# Side-chain preferences at a nanobody interface with UPF0301 protein H0U22_07275

The target is UPF0301 protein H0U22_07275 from Geodermatophilaceae: MSPSPTPDRDRQPSTAHLGWAPGAGQDIVAGGLLIAMPVLADPNFSHTVIFVLEHSSDGTVGVVLNRPSEVSLEHVLPTWAPLATGSEFFHVGGPCQTDAALCLARGPLLDARAGIDGGRAELSALGLKPTGPGVFLADLDVEPVPSAQLISDIRVFAGYAGWSAGQLDAEIAEGAWVCLPSLPEDVFTISPATLWRTVLARQRGPLGILRSAPEDPALN

The starting binder is a nanobody (VHH): EVQLVESGGGVVQPGGSLRLSCAASGFTFSDYVMYWYRQAAGIERELIAAISTEGNAYYVDSVKGRFTISRDNSENTMYLQMNSLRAEDTGLYYCARRKGTSVYSYLVGNRIWGQGTLVTVSS

Predicted structure:
Amino acid sequence: MSPSPTPDRDRQPSTAHLGWAPGAGQDIVAGGLLIAMPVLADPNFSHTVIFVLEHSSDGTVGVVLNRPSEVSLEHVLPTWAPLATGSEFFHVGGPCQTDAALCLARGPLLDARAGIDGGRAELSALGLKPTGPGVFLADLDVEPVPSAQLISDIRVFAGYAGWSAGQLDAEIAEGAWVCLPSLPEDVFTISPATLWRTVLARQRGPLGILRSAPEDPALN
Amino acid sequence: EVQLVESGGGVVQPGGSLRLSCAASGFTFSDYVMYWYRQAAGIERELIAAISTEGNAYYVDSVKGRFTISRDNSENTMYLQMNSLRAEDTGLYYCARRKGTSVYSYLVGNRIWGQGTLVTVSS
């Protein structure tokens, strides 16, 4: 497995004078978002919104939400493709293991099942695990037919973004990322080209000013 | 080293029964969801049953009502009781677990496999 790419560090000596302070959002948490700040020029991450799948002392794993590809799910994952009600294409989840895939799912019946005694164990046998507010990891190696009644949408990601121990904390301290709460609509966005601005526009103060920034050209 | 060893396969007539076992070693068995897959000649492996750490079972439609998955965490062993066997049940039967417990275990192709045990249903 290749090490995670390091974001481009072409930035000013201090971010305090840019209208926001490092750490202006919340702490890093699984189920939260990482928002690429304008100083982050790395083409892998410029203007990205990343959903955090796992964060521990060993590092962080997430998927880029706002970079759809032109690769159709129907031709690669025909049994899963009918569940992709908001997007028929793979998304580029990040530069790590781009030949592998991760799947996120949602649905009000999944939420209901996860909330009852024994429901999470039952979902686990179906290959489903809660990973954020209203968001589940779905094991693509488990047939979707029994779980299809529970699922209202999926999003499939080719590759992921990874940070080694301490790496993301340092990048946040340097002003490259801000951590914000997620909504299920962010993860299952039907408007990837505007997601970066949409998430920032929900914020009060200096972060909200960024809603006027140009769209990421990589979101074609 | 993680090892999964299947046993109990054999030749059986249609309508017959077999009980497969999967002996696990080298990991904390009770922490993992366990799976049975089968592979007929010329076909990709297909999932047929799964069992959660707490014993909740999942079955594909083709075996539901005929097969029963179970586990004994004290013996580090998973079982598949196969009843009312049909010719189309012929194949190699594999037990499997995920490679790990982290998000990486949800990447496609993330299984650790046993060697398989052959089930032949023929008259």

Residues are numbered sequentially along each chain, with no antibody scheme applied. The binder's CDR1 and CDR2 rest on a target helix bearing A121, E122, S124, A125 and L126. CDR3 covers a largely hydrophobic surface that includes target V61, L102, L137 and Y160, and shares with the framework an acidic loop containing target D139 and D141.

All structures, and all judgements of whether a mutation helps, harms or preserves binding, come from computation rather than measurement. Each candidate is built on and compared with the running best, initially the starting design.

## The helix and the CDR3 footprint

The first candidate is S52D+R111Y. Binder S52 rests against target A121, while binder R111 forms a salt bridge with target D139 and lies against D141. With both mutations introduced, predicted affinity falls, and no reliable pose emerges. Removing a positive charge and adding a negative one may suit this acidic site poorly, although the pair does not separate the two effects.

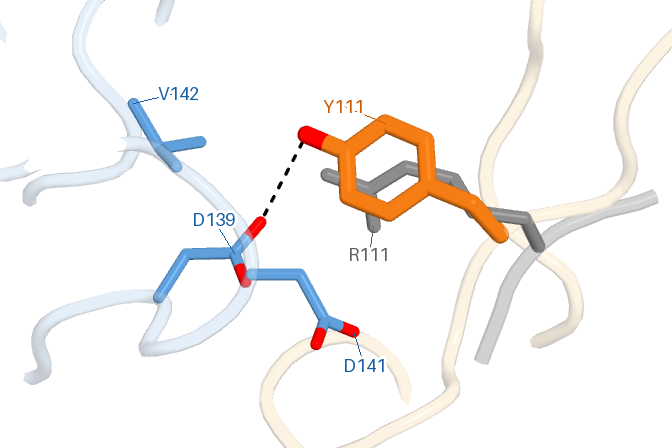
R111Y is shown with the old side chain in gray, the new one in orange, and target D139, D141 and V142 in blue. Dashes in these pictures mark polar contacts in a single prediction; a bond that most other predictions lack is treated as absent in the text.

S102L+V108F alters two CDR3 residues. S102 grazes target E54, and V108 contacts target A101 and L140, sharing a backbone hydrogen bond with A101. In this variant, the binder's modelled hold is weaker. Its placement is uncertain, so contacts cannot show which mutation is responsible.

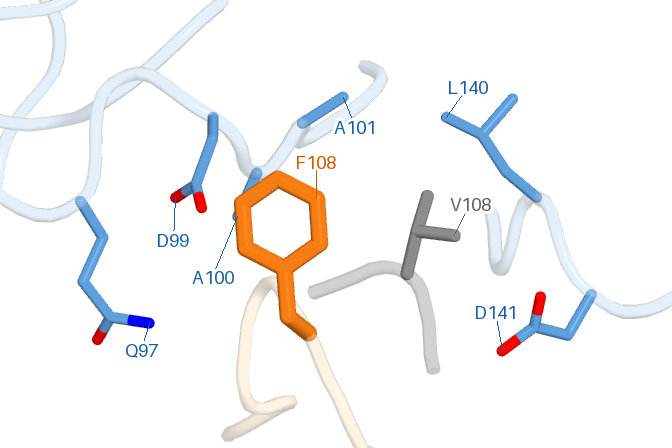
V108F is overlaid on the earlier pose near target A101, L140 and D141.

L107D puts a carboxylate where the binder's leucine meets target L102 and Y160. If it goes ahead, the running best is expected to remain the better binder. No dependable geometry is obtained, but burying a charge against these hydrophobic side chains is a likely cost.

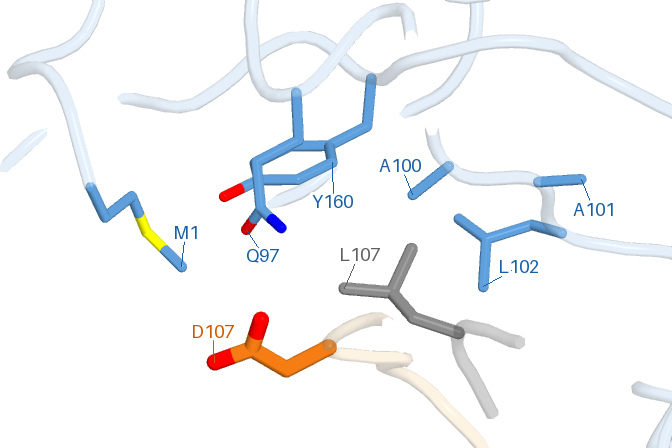
L107D is laid onto the earlier pose beside target A100, L102 and Y160.

S52T adds a methyl group to the CDR2 serine that touches target A121. With threonine in place, computed affinity drops. The pose is unresolved, though a branched side chain may fit poorly so close to the helix.

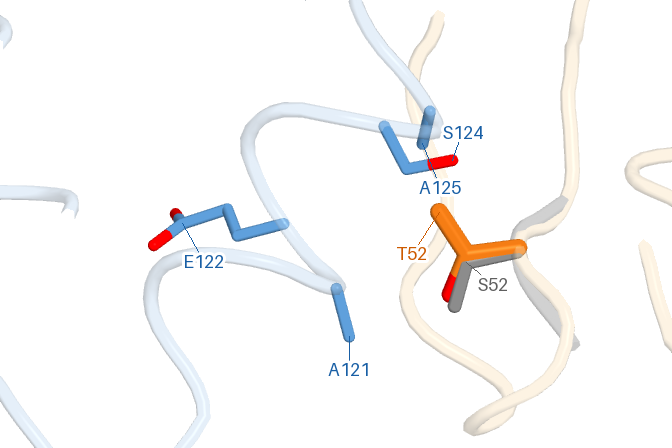
S52T is superimposed on the earlier pose with target A121, E122, S124 and A125.

Y106I replaces a CDR3 tyrosine that spreads across target K129, L137, A138 and D139. The variant's predicted grip is weaker, with no trustworthy arrangement of the complex. Isoleucine is hydrophobic but presumably lacks the ring's reach and flat face.

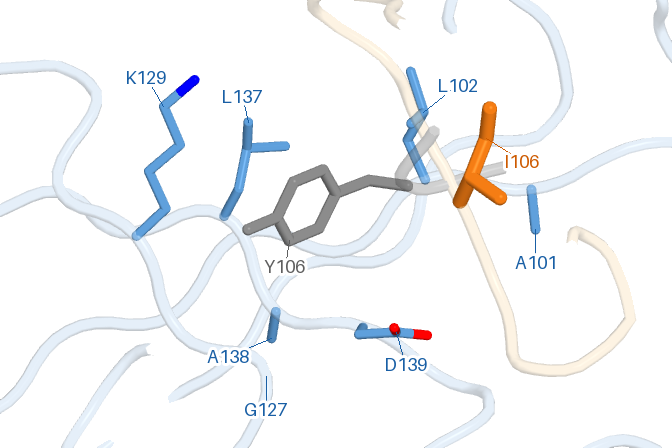
Y106I is placed on the earlier pose among target K129, L137, A138 and D139.

Y104W enlarges the binder's ring lying against target V61 and Y160. If this mutation is made, the running best is predicted to keep its advantage. The new contacts are uncertain, but the indole may be too bulky for the space.

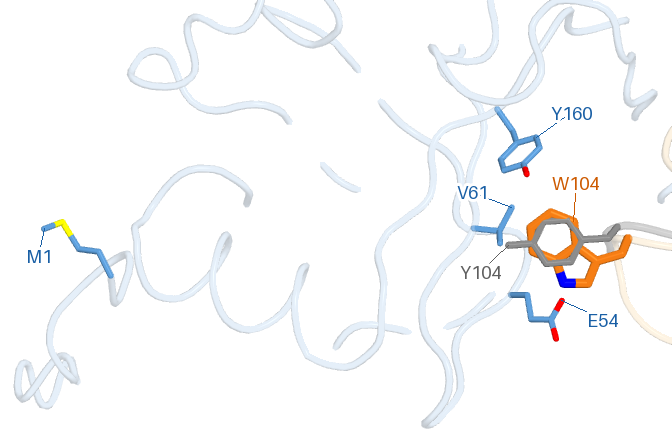
Y104W appears with target E54, V61 and Y160.

R111Y now comes alone, replacing the binder's arginine beside target D139 and D141. With it introduced, modelled affinity declines and the binder has no well-defined placement. This mutation is thus unfavorable even without S52D, probably because tyrosine cannot supply the salt bridge.

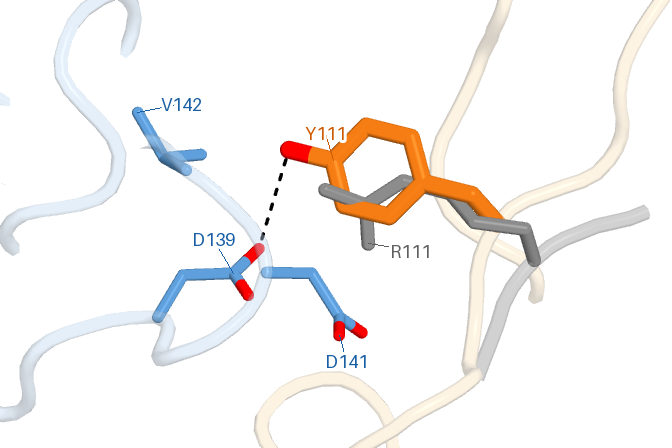
R111Y is drawn beside target D139, D141 and V142.

A50I+L107V enlarges a CDR2 residue that only brushes target A125 and shortens the CDR3 leucine on target L102 and Y160. In this variant, the computed hold is about the same. Binder I50 reaches target A125 and L126, whereas binder V107 keeps target L102 but loses Y160. Elsewhere, binder V33, Y35 and Y58 gain contacts with target A125, V142 and E122, respectively, while binder E54 and N56 lose their packing on the helix. Gains and losses plausibly cancel, and neither mutation is carried forward.

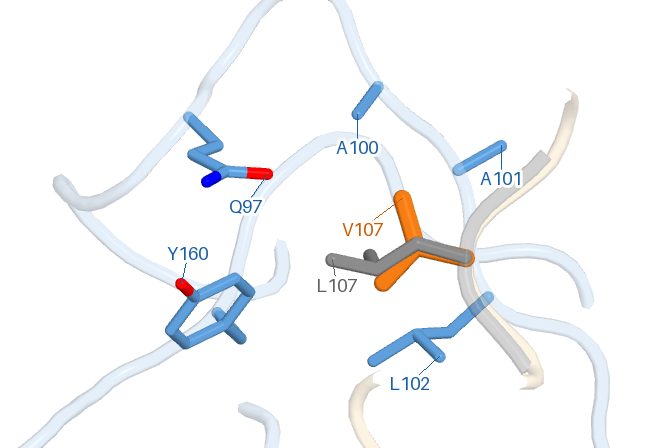
L107V is shown near target A100, L102 and Y160.

## The acidic loop and its neighboring strands

V33R+G109K introduces two positive charges. V33 in CDR1 touches target S124, and the backbone of G109 in CDR3 hydrogen-bonds to target D141. If the pair goes ahead, the running best is expected to bind better than the candidate. No credible pose is found. Either long side chain might crowd the interface, or CDR3 may need glycine's flexibility.

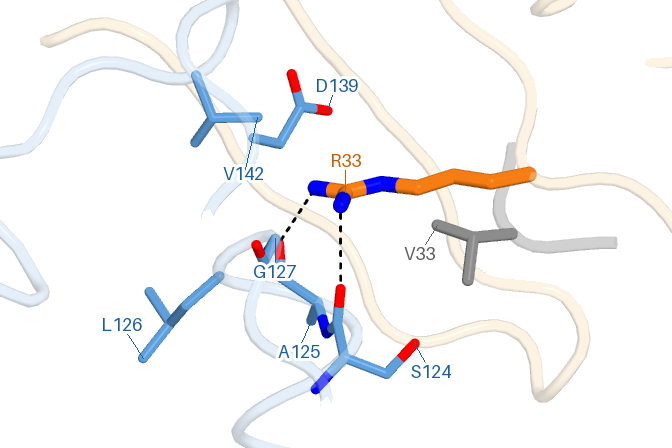
V33R appears with target S124, A125, D139 and V142.

Y106N puts a small amide in place of the binder's ring on target K129 and L137 through D139. With asparagine there, predicted affinity falls. The complex is poorly defined, but polarity alone seems no better a substitute for tyrosine than hydrophobicity alone.

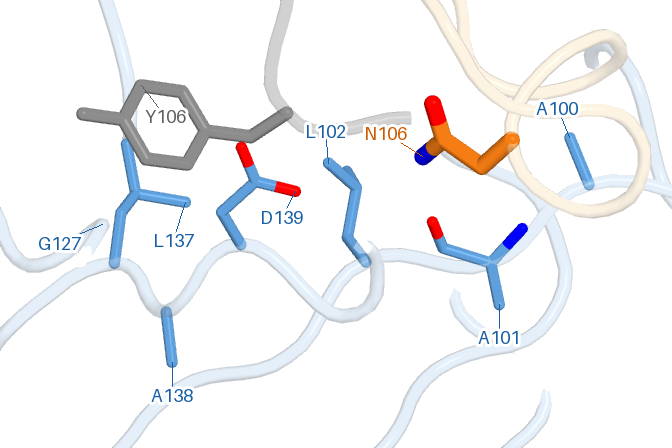
Y106N is overlaid on the earlier pose near target L137, A138 and D139.

N110Y enlarges a CDR3 residue in only glancing contact with target D141. The variant's modelled hold is weaker. Without a reliable pose, the contacts offer no explanation.

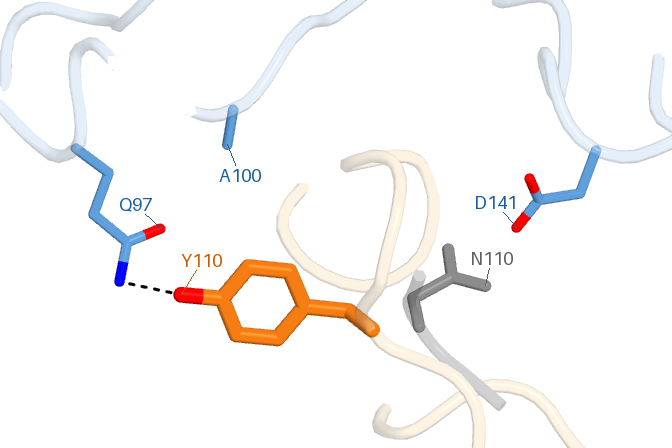
N110Y is drawn with target Q97, A100 and D141.

Y106V returns to the binder's tyrosine over target K129, L137, A138 and D139. If valine takes its place, the running best is predicted to stay ahead. Placement is again doubtful, but isoleucine, asparagine and valine together suggest that this patch needs the breadth of a ring.

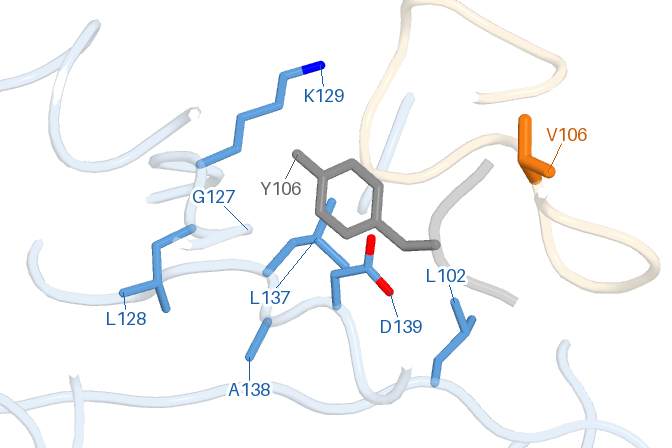
Y106V is laid onto the earlier pose beside target K129, L137, A138 and D139.

V108Y, still made on the starting design, replaces the valine against target A101 and L140. With tyrosine introduced, computed affinity rises sharply, and the candidate becomes the running best. Binder Y108 keeps those contacts and the backbone hydrogen bond while extending to target L77 and D141. Binder S102 also gains a hydrogen bond to target E54. The ring probably fills space that valine leaves open, with a hydroxyl suited to the polar surroundings. Bulk at 108 is therefore an unlikely explanation for S102L+V108F, where the leucine or the missing hydroxyl could be responsible.

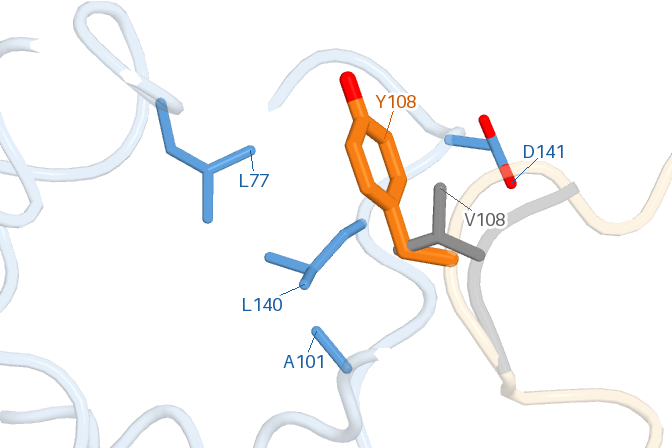
V108Y is shown among target L77, A101, L140 and D141.

Y108H exchanges that tyrosine, seated on target L77, A101, L140 and D141, for a smaller ring. In this variant, the predicted hold is essentially unchanged. Histidine retains the backbone bond to target A101 and packing on L140, and forms a hydrogen bond to D141. That bond may offset the reduced packing and the loss of the bond between binder S102 and target E54. The running best keeps Y108.

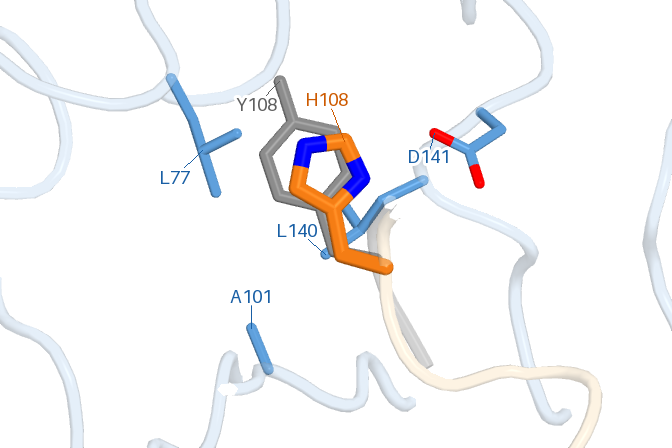
Y108H is shown among target L77, A101, L140 and D141.

## The helix face and the hydrophobic patch

N56V+Y104L changes the CDR2 asparagine on target A121 and E122, and the CDR3 tyrosine on target V61 and Y160. If both go ahead, the running best is expected to be outperformed by a wide margin, so they are carried forward with V108Y. Each new side chain keeps its predecessor's partners. Binder L107 gains target A100, while binder S102 and V103 lose hydrogen bonds to target E54, and binder Y108 loses its packing on target A101. These shifts do not readily explain the gain. Compact nonpolar residues may fit better or cost less to bury, but neither mutation can be credited alone.

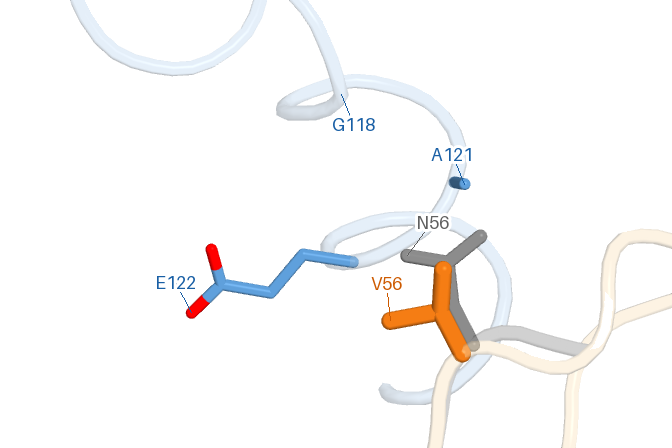
N56V appears beside target G118, A121 and E122.

Y58V shortens the CDR2 residue lying on target A125, L126 and P146. With valine introduced, predicted affinity rises, and the mutation is kept. Binder V58 retains target A125 and L126 but gives up P146, while binder V33 and S52 regain contact with target S124 and A121, respectively. The smaller side chain may let CDR1 and CDR2 settle closer to the helix.

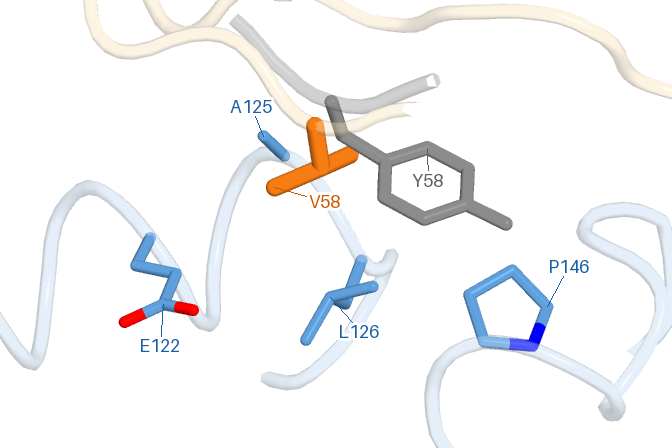
Y58V is drawn with target E122, A125, L126 and P146.

## The interface as a whole

The best design overall carries N56V+Y58V+Y104L+V108Y and is predicted to bind far better than the start. Its sequence is: EVQLVESGGGVVQPGGSLRLSCAASGFTFSDYVMYWYRQAAGIERELIAAISTEGVAVYVDSVKGRFTISRDNSENTMYLQMNSLRAEDTGLYYCARRKGTSVLSYLYGNRIWGQGTLVTVSS

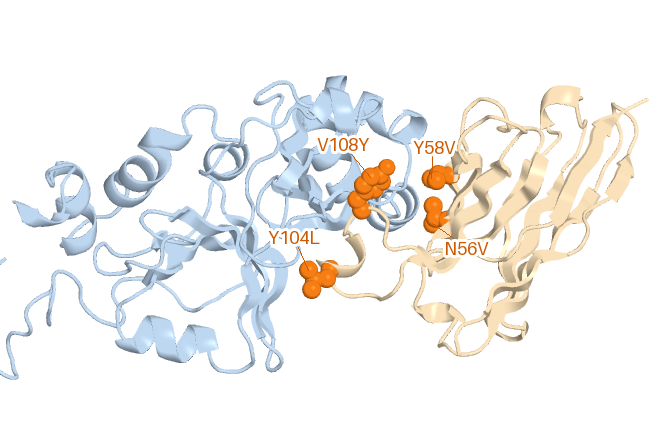
The whole final complex has the target in pale blue, the binder in pale orange, and the side chains that differ from the start as orange spheres.

The predictions favor an interface carried largely by CDR3. They prefer tyrosine at binder position 106, across target K129 and L137 through D139, and a ring with a polar group, tyrosine or histidine, at binder position 108, whose backbone pairs with target A101. Binder V103, L104 and L107 cover the hydrophobic patch with aliphatic side chains. At the acidic loop, binder R98 and R111 form salt bridges with target D139, while binder Y37, G109 and N110 hydrogen-bond to target D141. Against the helix, the favored binder residues are small: serine at 52, valine at 58, and valine at 56, which is assessed only together with L104.

The predictions disfavor giving the binder an acid at 107, tryptophan at 104, threonine at 52, a smaller nonaromatic residue at 106, or tyrosine at 110 or 111. They also disfavor V33R+G109K, which suggests that positive charge suits this acidic site only where the side chain fits.